# An antibody Fv against a transcriptional regulator from Actinomycetota

Phe58 lies in a loop of the target, a transcriptional regulator from Actinomycetota, and in the starting model it nestles between the antibody's heavy and light chains. Tyr55 and Tyr57 share its loop, while nearby helices offer hydrophobic side chains and several arginines. All structures here are computed, and every statement about binding comes from assessing those models, not from measurement.

The target sequence, possibly one domain of the protein, is: MVADDLIIGVDDGVVTRAGEPISLSRTEFRLLVELAVSEGRICSREHLLDRVWGYGYFGDSRIVDVHIRRLRTRVEADPANPRYVVTARGLGYRLAI

The starting Fv is: VH: QVQLQQSDAELVKPGASVKISCKASGYTFTSYAMHWAKQKPEQGLEWIGYINPRYDITKYNEKFKGKATLTADKSSSTAYMQLNSLTSEDSAVYFCKRAGSDHWGQGTTLTVSS VL: DIQMTQSPASLSVSVGETVTITCRASENIDDMLAWYQQKQGKSPQLLVYAADALEDGVPSRFSGSGSGTQYSLKINSLQSEDFGSYYCQHGYSEPYTFGGGTRLEIK

The predicted pose of the binder on its target:
């Protein structure tokens, strides 16, 4: 899976940006993969919660927003102005391809 | 607003069964699992399991399989937990909790006494 | 099952002091840790989720920290309304488990 110079090795778990490896937690990686397999489509918070944390997640669904922020700190040059993991205002998140 | 209203306290004899209810309002009942937890007075909380009320799919903590049975009635937006073969170890406060948010029922006290 | 070891079991402190409660998971829970406050006779109330994210309306004197297997809840400048019981809980995998609790008593 590829978003500009971000390469997501879904099968081997290796993520690189401009050829440099990026270390992700298991949850951050699963979140990035879910965004990538949606191929630029908007993923709602509810969709991401179900796919990454599982149906019936006991805790607070805002864990999605927390992990989006953490993912941005890993993959974005400037997390405050994301290039790859972008917000679709009022609808959710997507991977910009 | 999301509200979870549980049934009243129960006093029952050993060997009996009890069915505790949790009536949901303020959200789409079938969109979220309903969790159940047990709390004994001098002990912490234990997760019992959940029910997916849309498809009646249940998940249980292995410790509670055979003890607890979770059901749901979509028409009344009510989740139920039945506890079987009651012993004094089942005396506790039982809570329902909606998945994905910090909304708990008020608790139902079960006292099992001979 | 992931075991949550919480300490101390009880604590007696004065208003204005700083309190730290710790929780150790038996395996990595990937920051999927919540802290709950429970007043006697009430249901638990969420304070912190995702290890360090503060629930809306929770005073800033509360803070969560930690990663991997080691987590803490800190209460700065303790207030009289902070007494009660505190529980950690992991949401990493089923079965979800809670710490044994910390009873916080105000002198």
């Amino acid at each position: 899976m590829v978003a500009d110079d971000l390469i997501i090795g879904v099968d081997d778990g290796v993520v690189t940006r401009a050829g440099e490896p990026i270390s992700l937690s298991r949850t951050e990686f699963r979140l990035l993969v879910e965004l990538a397999v949606s191929e630029g489509r908007i993923c709602s918070r509810e969709h991401l919660l179900d796919r990454v944390w599982g149906y019936g997640y006991f805790g607070d669904s805002r864990i999605v927003d927390v992990h989006i922020r953490r993912l941005r700190t890993r993959v974005e040059a400037d997390p405050a102005n994301p290039r790859y993991v972008v917000t679709a205002r009022g609808l959710g998140y997507r991977l910009a391809i | 607003q999301v509200q979870l209203q549980q049934s009243d306290a129960e006093l029952v004899k050993p060997g009996a069964s009890v069915k505790i209810s949790c009536k949901a309002s303020g959200y789409t009942f079938t969109s979220y699992a309903m969790h159940w937890a047990k709390q004994k007075p001098e002990q912490g909380l234990e997760w019992i399991g959940y029910i997916n009320p849309r498809y009646d799919i249940t998940k249980y903590n292995e410790k509670f399989k055979g003890k607890a049975t979770l059901t749901a009635d979509k028409s009344s937006s009510t989740a139920y937990m039945q506890l079987n073969s009651l012993t004094s170890e089942d005396s506790a406060v039982y809570f329902c909790k909606r998945a994905g948010s910090d909304h708990w029922g008020q608790g139902t006290t079960l006292t099992v006494s001979s | 099952d992931i075991q949550m070891t919480q300490s101390p079991a009880s604590l007696s402190v004065s208003v204005g002091e700083t309190v730290t409660i710790t929780c150790r998971a038996s395996e990595n829970i990937d920051d999927m840790l919540a802290w709950y406050q429970q007043k006697q006779g009430k249901s638990p109330q969420l304070l912190v989720y995702a290890a360090d994210a503060l629930e809306d309306g929770v005073p800033s004197r509360f803070s969560g920290s930690g990663s991997g297997t080691q987590y803490s809840l800190k209460i700065n400048s303790l207030q009289s309304e902070d007494f009660g019981s505190y529980y950690c809980q992991h949401g990493y995998s089923e079965p979800y488990t809670f710490g044994g609790g910390t009873r916080l008593e105000i002198k």

Numbering runs sequentially along each chain and follows no antibody scheme. Each variant is built on, and compared with, the working design, the best one so far.

## The surface around Asp60 and Arg62

What happens with heavy-chain Ser101Asn, where the serine in CDR-H3 only grazes target Gly59 and Asp60?

The edit is predicted to impair binding and is dropped. Asparagine adds just a faint contact with target Ser61, while neighboring heavy-chain Gly100 loses its backbone hydrogen bond to target Gly59. The larger side chain may disturb the fit between the two loops.

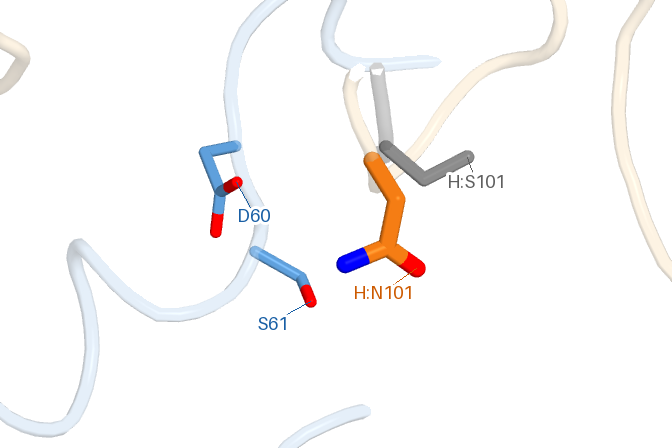
Heavy-chain Ser101Asn beside target Asp60 and Ser61, with the old side chain gray, the new one orange and target residues blue. Here and below, any dashes link polar atoms that lie close in one sampled model; the text follows the consensus of the predictions, so the two can differ.

Light-chain Glu55, in CDR-L2, forms a salt bridge with target Arg62 and sits near the like-charged target Asp60. How does Glu55Asp fare?

Computed binding goes up, and Asp55 enters the working design. The salt bridge survives, and in this model the close approach to Asp60 disappears. A shorter side chain plausibly reaches the arginine with less repulsion.

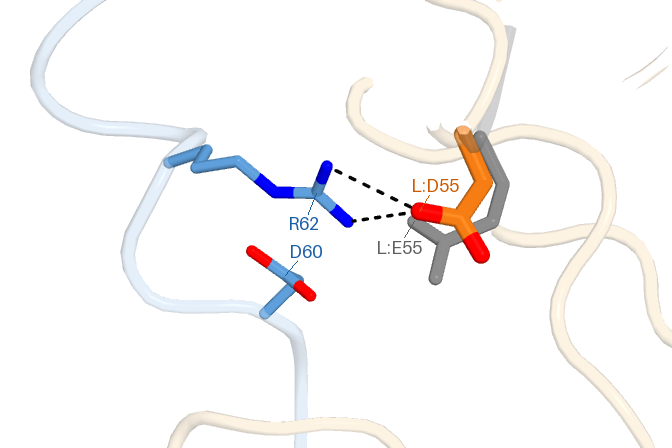
Light-chain Glu55Asp with target Asp60 and Arg62.

What follows from light-chain Asp55Thr, which replaces that partner of target Arg62 with a small neutral residue?

Predicted affinity decreases, so aspartate stays. Threonine only brushes Arg62, and although heavy-chain Tyr50 gains contacts with target Tyr55 and Gly56, the likely cost is a salt bridge lost with nothing local to replace it.

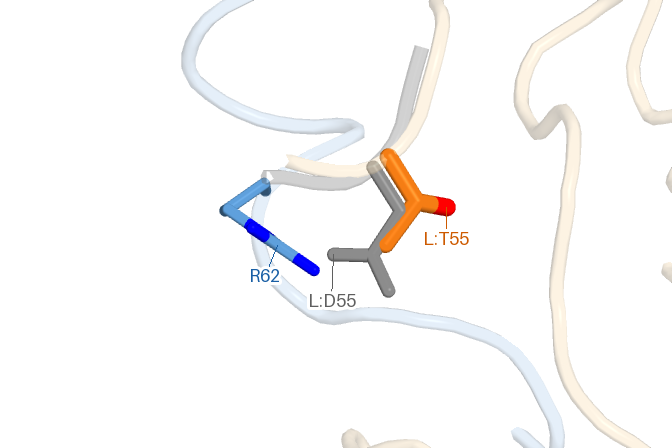
Light-chain Asp55Thr with target Arg62.

## CDR-H3 and the light-chain loops

Heavy-chain Gly100 hydrogen-bonds through its backbone to target Tyr57, Gly59 and Ser61. Light-chain Asp31 pairs with target Arg70, and light-chain Met32 rests against target Thr27 and Trp53. What do Gly100Asn, Asp31Tyr and Met32Leu do together?

Predicted binding is essentially unchanged, and none is kept. Asn100 preserves the backbone-to-backbone bonds, touches target Leu49 and adds a side-chain hydrogen bond to the Tyr57 backbone. Leu32 meets Trp53 and target Ile63, but Tyr31 gives up the salt bridge. Gains and losses may cancel.

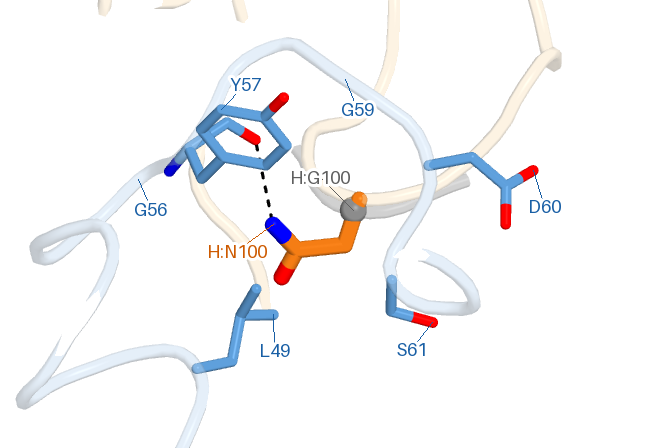
Heavy-chain Gly100Asn with target Leu49, Tyr57, Gly59 and Ser61.

How does the light chain respond to Asp31Tyr, Asp55Glu and Gly91Ala, where the old residues respectively pair with target Arg70, pair with target Arg62 and skim target Tyr57?

This variant is disfavored by the calculation and set aside. Ala91 makes closer contact with Tyr57, but Tyr31 merely leans on Arg70, and Glu55 brings its charge near target Asp60 again. Glutamate has already compared poorly with aspartate here, so it probably contributes, though the lost Arg70 salt bridge may too.

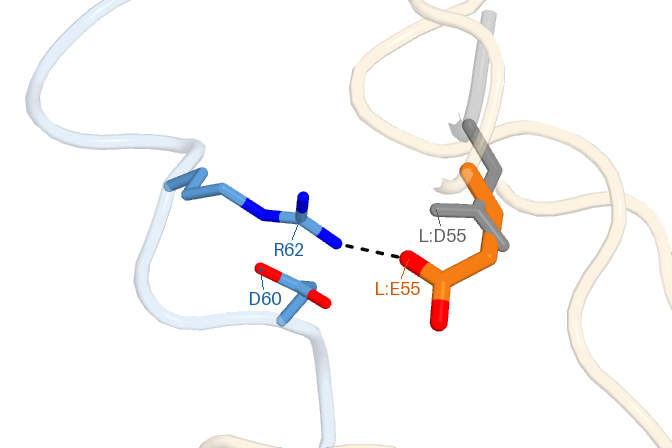
Light-chain Asp55Glu with target Asp60 and Arg62.

Heavy-chain Asp102 has only a glancing contact with target Asp60. What is the effect of Asp102Ser?

Computed binding stays about level, and aspartate remains. Serine grazes Asp60 and target Arg62, while light-chain Leu46 and Tyr49 lose their contact with Asp60. The charge at this position seems to matter little.

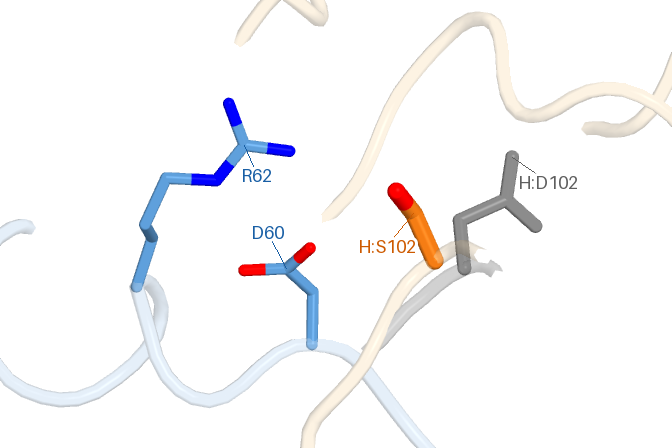
Heavy-chain Asp102Ser with target Asp60 and Arg62.

Light-chain Asp30, in CDR-L1, hydrogen-bonds to both the backbone and the side chain of target Thr27. What does Asp30Val do?

Predicted binding is reduced, and the edit is discarded. Valine's side chain cannot accept hydrogen bonds and scarcely reaches Thr27. Light-chain Met32 also loses Thr27, light-chain Tyr49 loses target Ile63, and the backbone of light-chain Ala50 no longer bonds to target Arg70. Asp30 thus appears to anchor this edge of the interface.

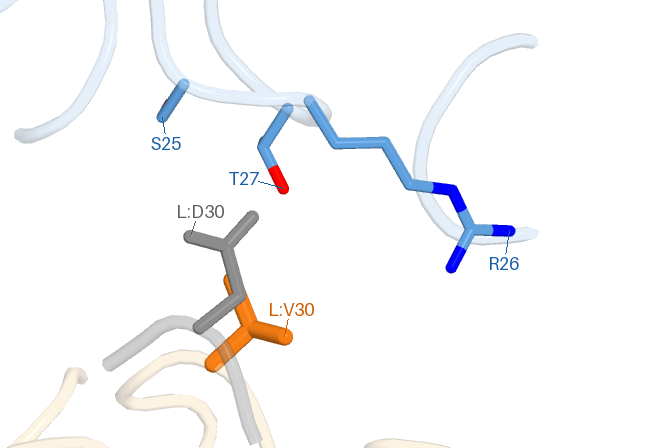
Light-chain Asp30Val with target Ser25, Arg26 and Thr27.

What comes of combining heavy-chain Gly100Asn with light-chain Gly91Leu and Glu94Leu? Gly100 makes its backbone bonds to the target loop, Gly91 skims target Tyr57, and Glu94 has no lasting target contact.

Predicted affinity increases, and all three edits join the working design. Asn100 again reaches target Leu49 and the Tyr57 backbone. Leu91 lies against Tyr57 and target Phe58, while Leu94 remains out of contact. Light-chain Met32 shifts from target Thr27 to Tyr57, and light-chain Phe98 loses Phe58. Fuller packing around the aromatic loop is a reasonable explanation, but no single edit can be credited.

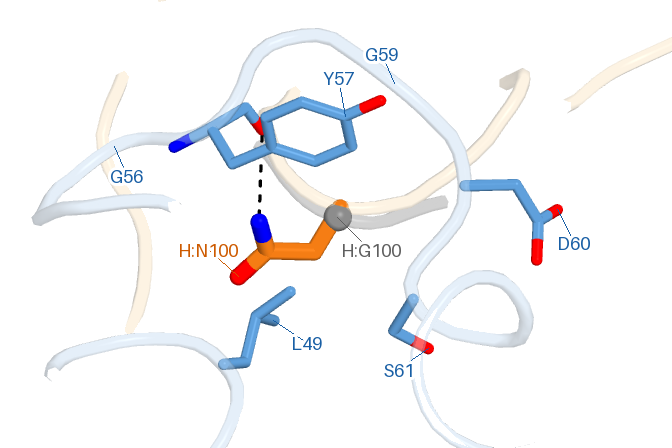
Heavy-chain Gly100Asn with target Leu49, Gly56, Tyr57, Gly59 and Ser61.

## The loop from Tyr57 to Asp60 and its neighboring helix

Heavy-chain Asp102 still only brushes target Asp60. How does Asp102Asn compare?

The calculation shows no clear preference, so the working design stands. Asparagine hydrogen-bonds to Asp60, and the backbone of heavy-chain Ser101 bonds to target Gly59, while light-chain Ala50 loses target Ile63. As with serine, removing this charge brings no net benefit.

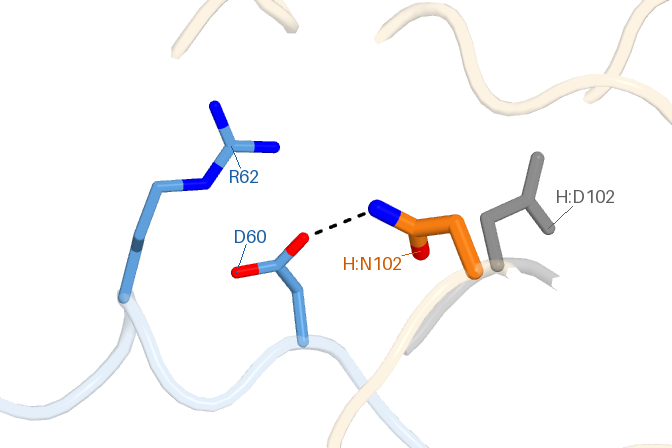
Heavy-chain Asp102Asn with target Asp60 and Arg62.

Heavy-chain Ser101 lightly touches target residues 58 to 60. Light-chain Tyr49, in the framework, covers target Arg62, Ile63 and Val66, and light-chain Tyr96 flanks target Phe58. What happens with Ser101Val, Tyr49Met and Tyr96Asp?

Computed binding goes down sharply, and the variant is abandoned. The antibody shifts on the target. Asp96 makes no steady contact, Met49 misses Val66, and Val101 only grazes Asp60. Heavy-chain His35 loses Phe58, and heavy-chain Ala33 loses target Tyr55. Replacing an aromatic wall of the Phe58 pocket with a charge is the likeliest cause, although it is not tested alone.

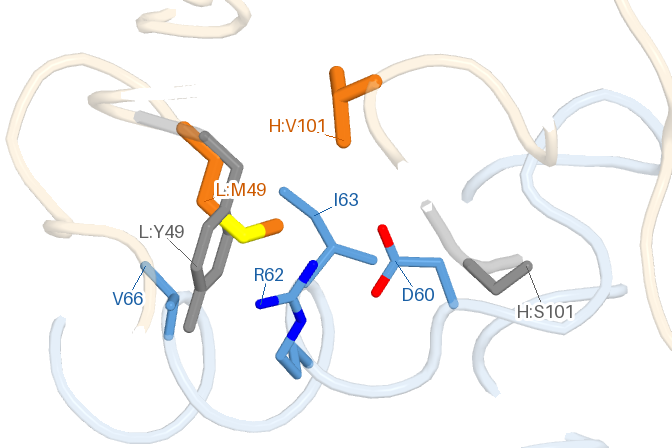
Light-chain Tyr49Met and heavy-chain Ser101Val with target Asp60, Arg62, Ile63 and Val66.

What about heavy-chain Asn100Tyr and Asp102Tyr with light-chain Asp55Glu? Asn100 touches target Leu49 and bonds to the target loop, and Asp102 grazes target Asp60. Asp55 pairs with target Arg62, though it now also sits near Asp60.

The combination is predicted to impair binding and is not adopted. Tyr100 spreads over Leu49 and target Gly56 and Tyr57 and bonds to the target Gly54 backbone, but loses the backbone bond to target Ser61. Tyr102 lies against target Gly59 and Asp60. Glu55 keeps its salt bridge, whereas light-chain Asp56 loses its own to Arg62 and light-chain Tyr92 loses a hydrogen bond to target Arg26. The added bulk may displace polar contacts. Glu55 is not close to Asp60 here, so repulsion cannot be a general explanation for the poorer glutamate variants.

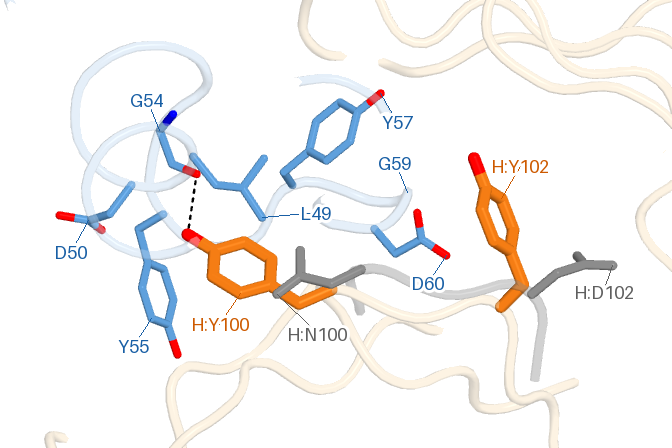
Heavy-chain Asn100Tyr and Asp102Tyr with target Leu49, Gly54, Tyr57, Gly59 and Asp60.

How does light-chain Asp55Tyr fare, given that the aspartate pairs with target Arg62 while lying near target Asp60?

Predicted binding is about the same, and Asp55 is retained. Tyrosine gives up the salt bridge but rests against Asp60 and hydrogen-bonds to it. Unlike threonine, it seems to substitute one useful interaction for another.

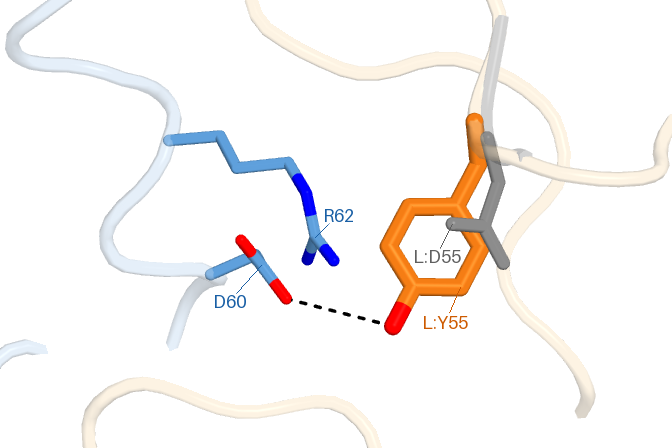
Light-chain Asp55Tyr with target Asp60 and Arg62.

## The flanks of the site

Heavy-chain Asn52 touches and hydrogen-bonds to target Tyr55. Light-chain Asp52 pairs with target Arg70, and light-chain Ala53 skims target Val66. What results from Asn52His in the heavy chain with Asp52Asn and Ala53Leu in the light chain?

Predicted affinity hardly moves, and the edits are left behind. His52 keeps the contact without the hydrogen bond, light-chain Asn52 loses Arg70, and Leu53 settles against Val66. Target Tyr55 trades heavy-chain Ala33 and Tyr50 for heavy-chain Tyr55 and Ile57. New packing may offset the lost polar bonds.

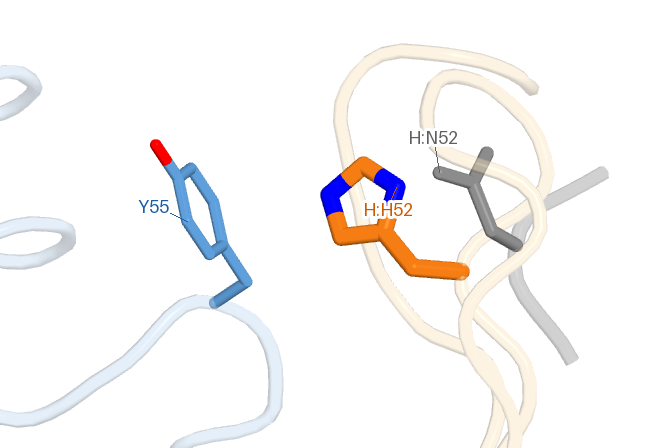
Heavy-chain Asn52His with target Tyr55.

Light-chain Met32 now lies against target Trp53 and Tyr57. What does Met32Leu do by itself?

It is favored by the calculation and enters the working design. Leucine keeps Trp53 and exchanges Tyr57 for target Ile63, which light-chain Ala50 lets go. Light-chain Tyr92 also comes to rest against target Arg26. A branched, less flexible side chain probably suits this hydrophobic patch. The earlier neutral variant containing Leu32 may have masked the benefit through its other edits or its different background.

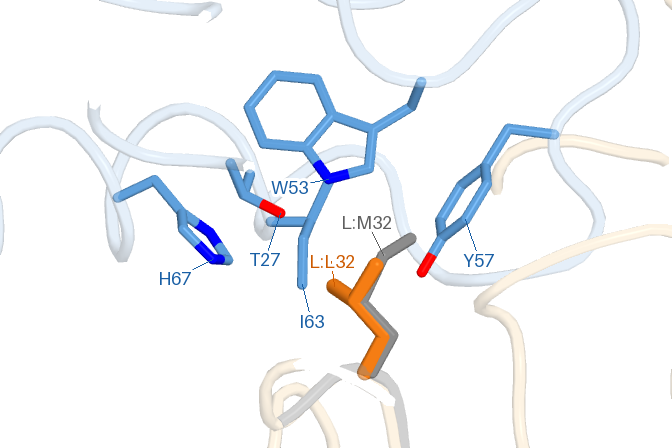
Light-chain Met32Leu with target Thr27, Trp53, Tyr57 and Ile63.

Light-chain Tyr92, in CDR-L3, lies along target Arg26. What is the effect of Tyr92Phe?

Computed binding is effectively unchanged, so tyrosine stays. Phenylalanine makes the same contact, suggesting that the hydroxyl adds little in this design.

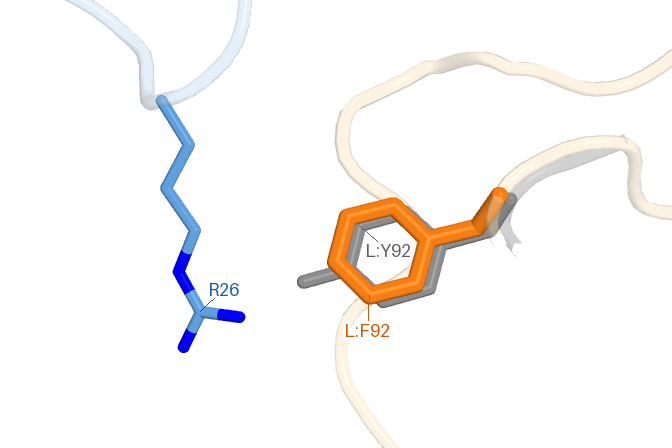
Light-chain Tyr92Phe with target Arg26.

## What the target asks of a binder

The best design carries heavy-chain Gly100Asn and light-chain Met32Leu, Glu55Asp, Gly91Leu and Glu94Leu. Its predicted binding is far better than that of the starting Fv, and its interface is modelled with confidence.

Its sequence is: VH: QVQLQQSDAELVKPGASVKISCKASGYTFTSYAMHWAKQKPEQGLEWIGYINPRYDITKYNEKFKGKATLTADKSSSTAYMQLNSLTSEDSAVYFCKRANSDHWGQGTTLTVSS VL: DIQMTQSPASLSVSVGETVTITCRASENIDDLLAWYQQKQGKSPQLLVYAADALDDGVPSRFSGSGSGTQYSLKINSLQSEDFGSYYCQHLYSLPYTFGGGTRLEIK

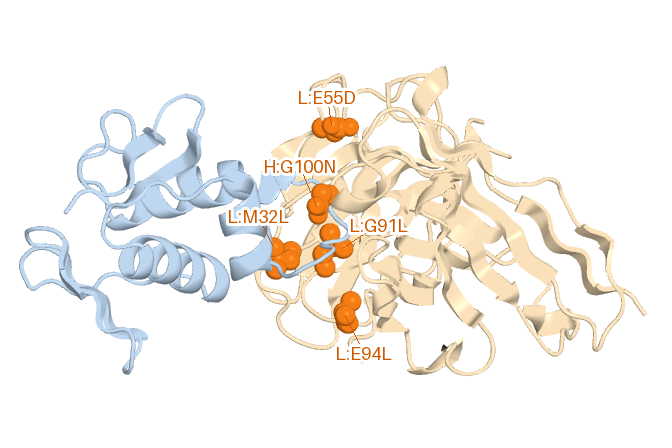
The whole final complex, with the target pale blue, the binder pale orange and side chains that differ from the start as orange spheres.

The predictions favor enclosing target Phe58 in a largely aromatic pocket, formed by heavy-chain His35, Trp47, Lys97 and Trp104 and light-chain Gln89, Leu91 and Tyr96. Beside it, heavy-chain position 100 bonds to the backbone of target Tyr57, Gly59 and Ser61. Asparagine there and leucine at light-chain 91 are supported only as part of a combination.

Leucine at light-chain 32 suits target Trp53 and Ile63, and a hydrogen-bond acceptor such as light-chain Asp30 suits target Thr27. At light-chain 55, the models prefer aspartate facing target Arg62, or about equally tyrosine facing target Asp60. Heavy-chain 102 tolerates small polar residues, and light-chain 92 accepts either tyrosine or phenylalanine.

The calculations disfavor glutamate or threonine at light-chain 55, valine at light-chain 30 and asparagine at heavy-chain 101. With less certainty, because these edits came in groups, they also argue against crowding CDR-H3 with tyrosines and against placing an acidic residue in the wall of the Phe58 pocket.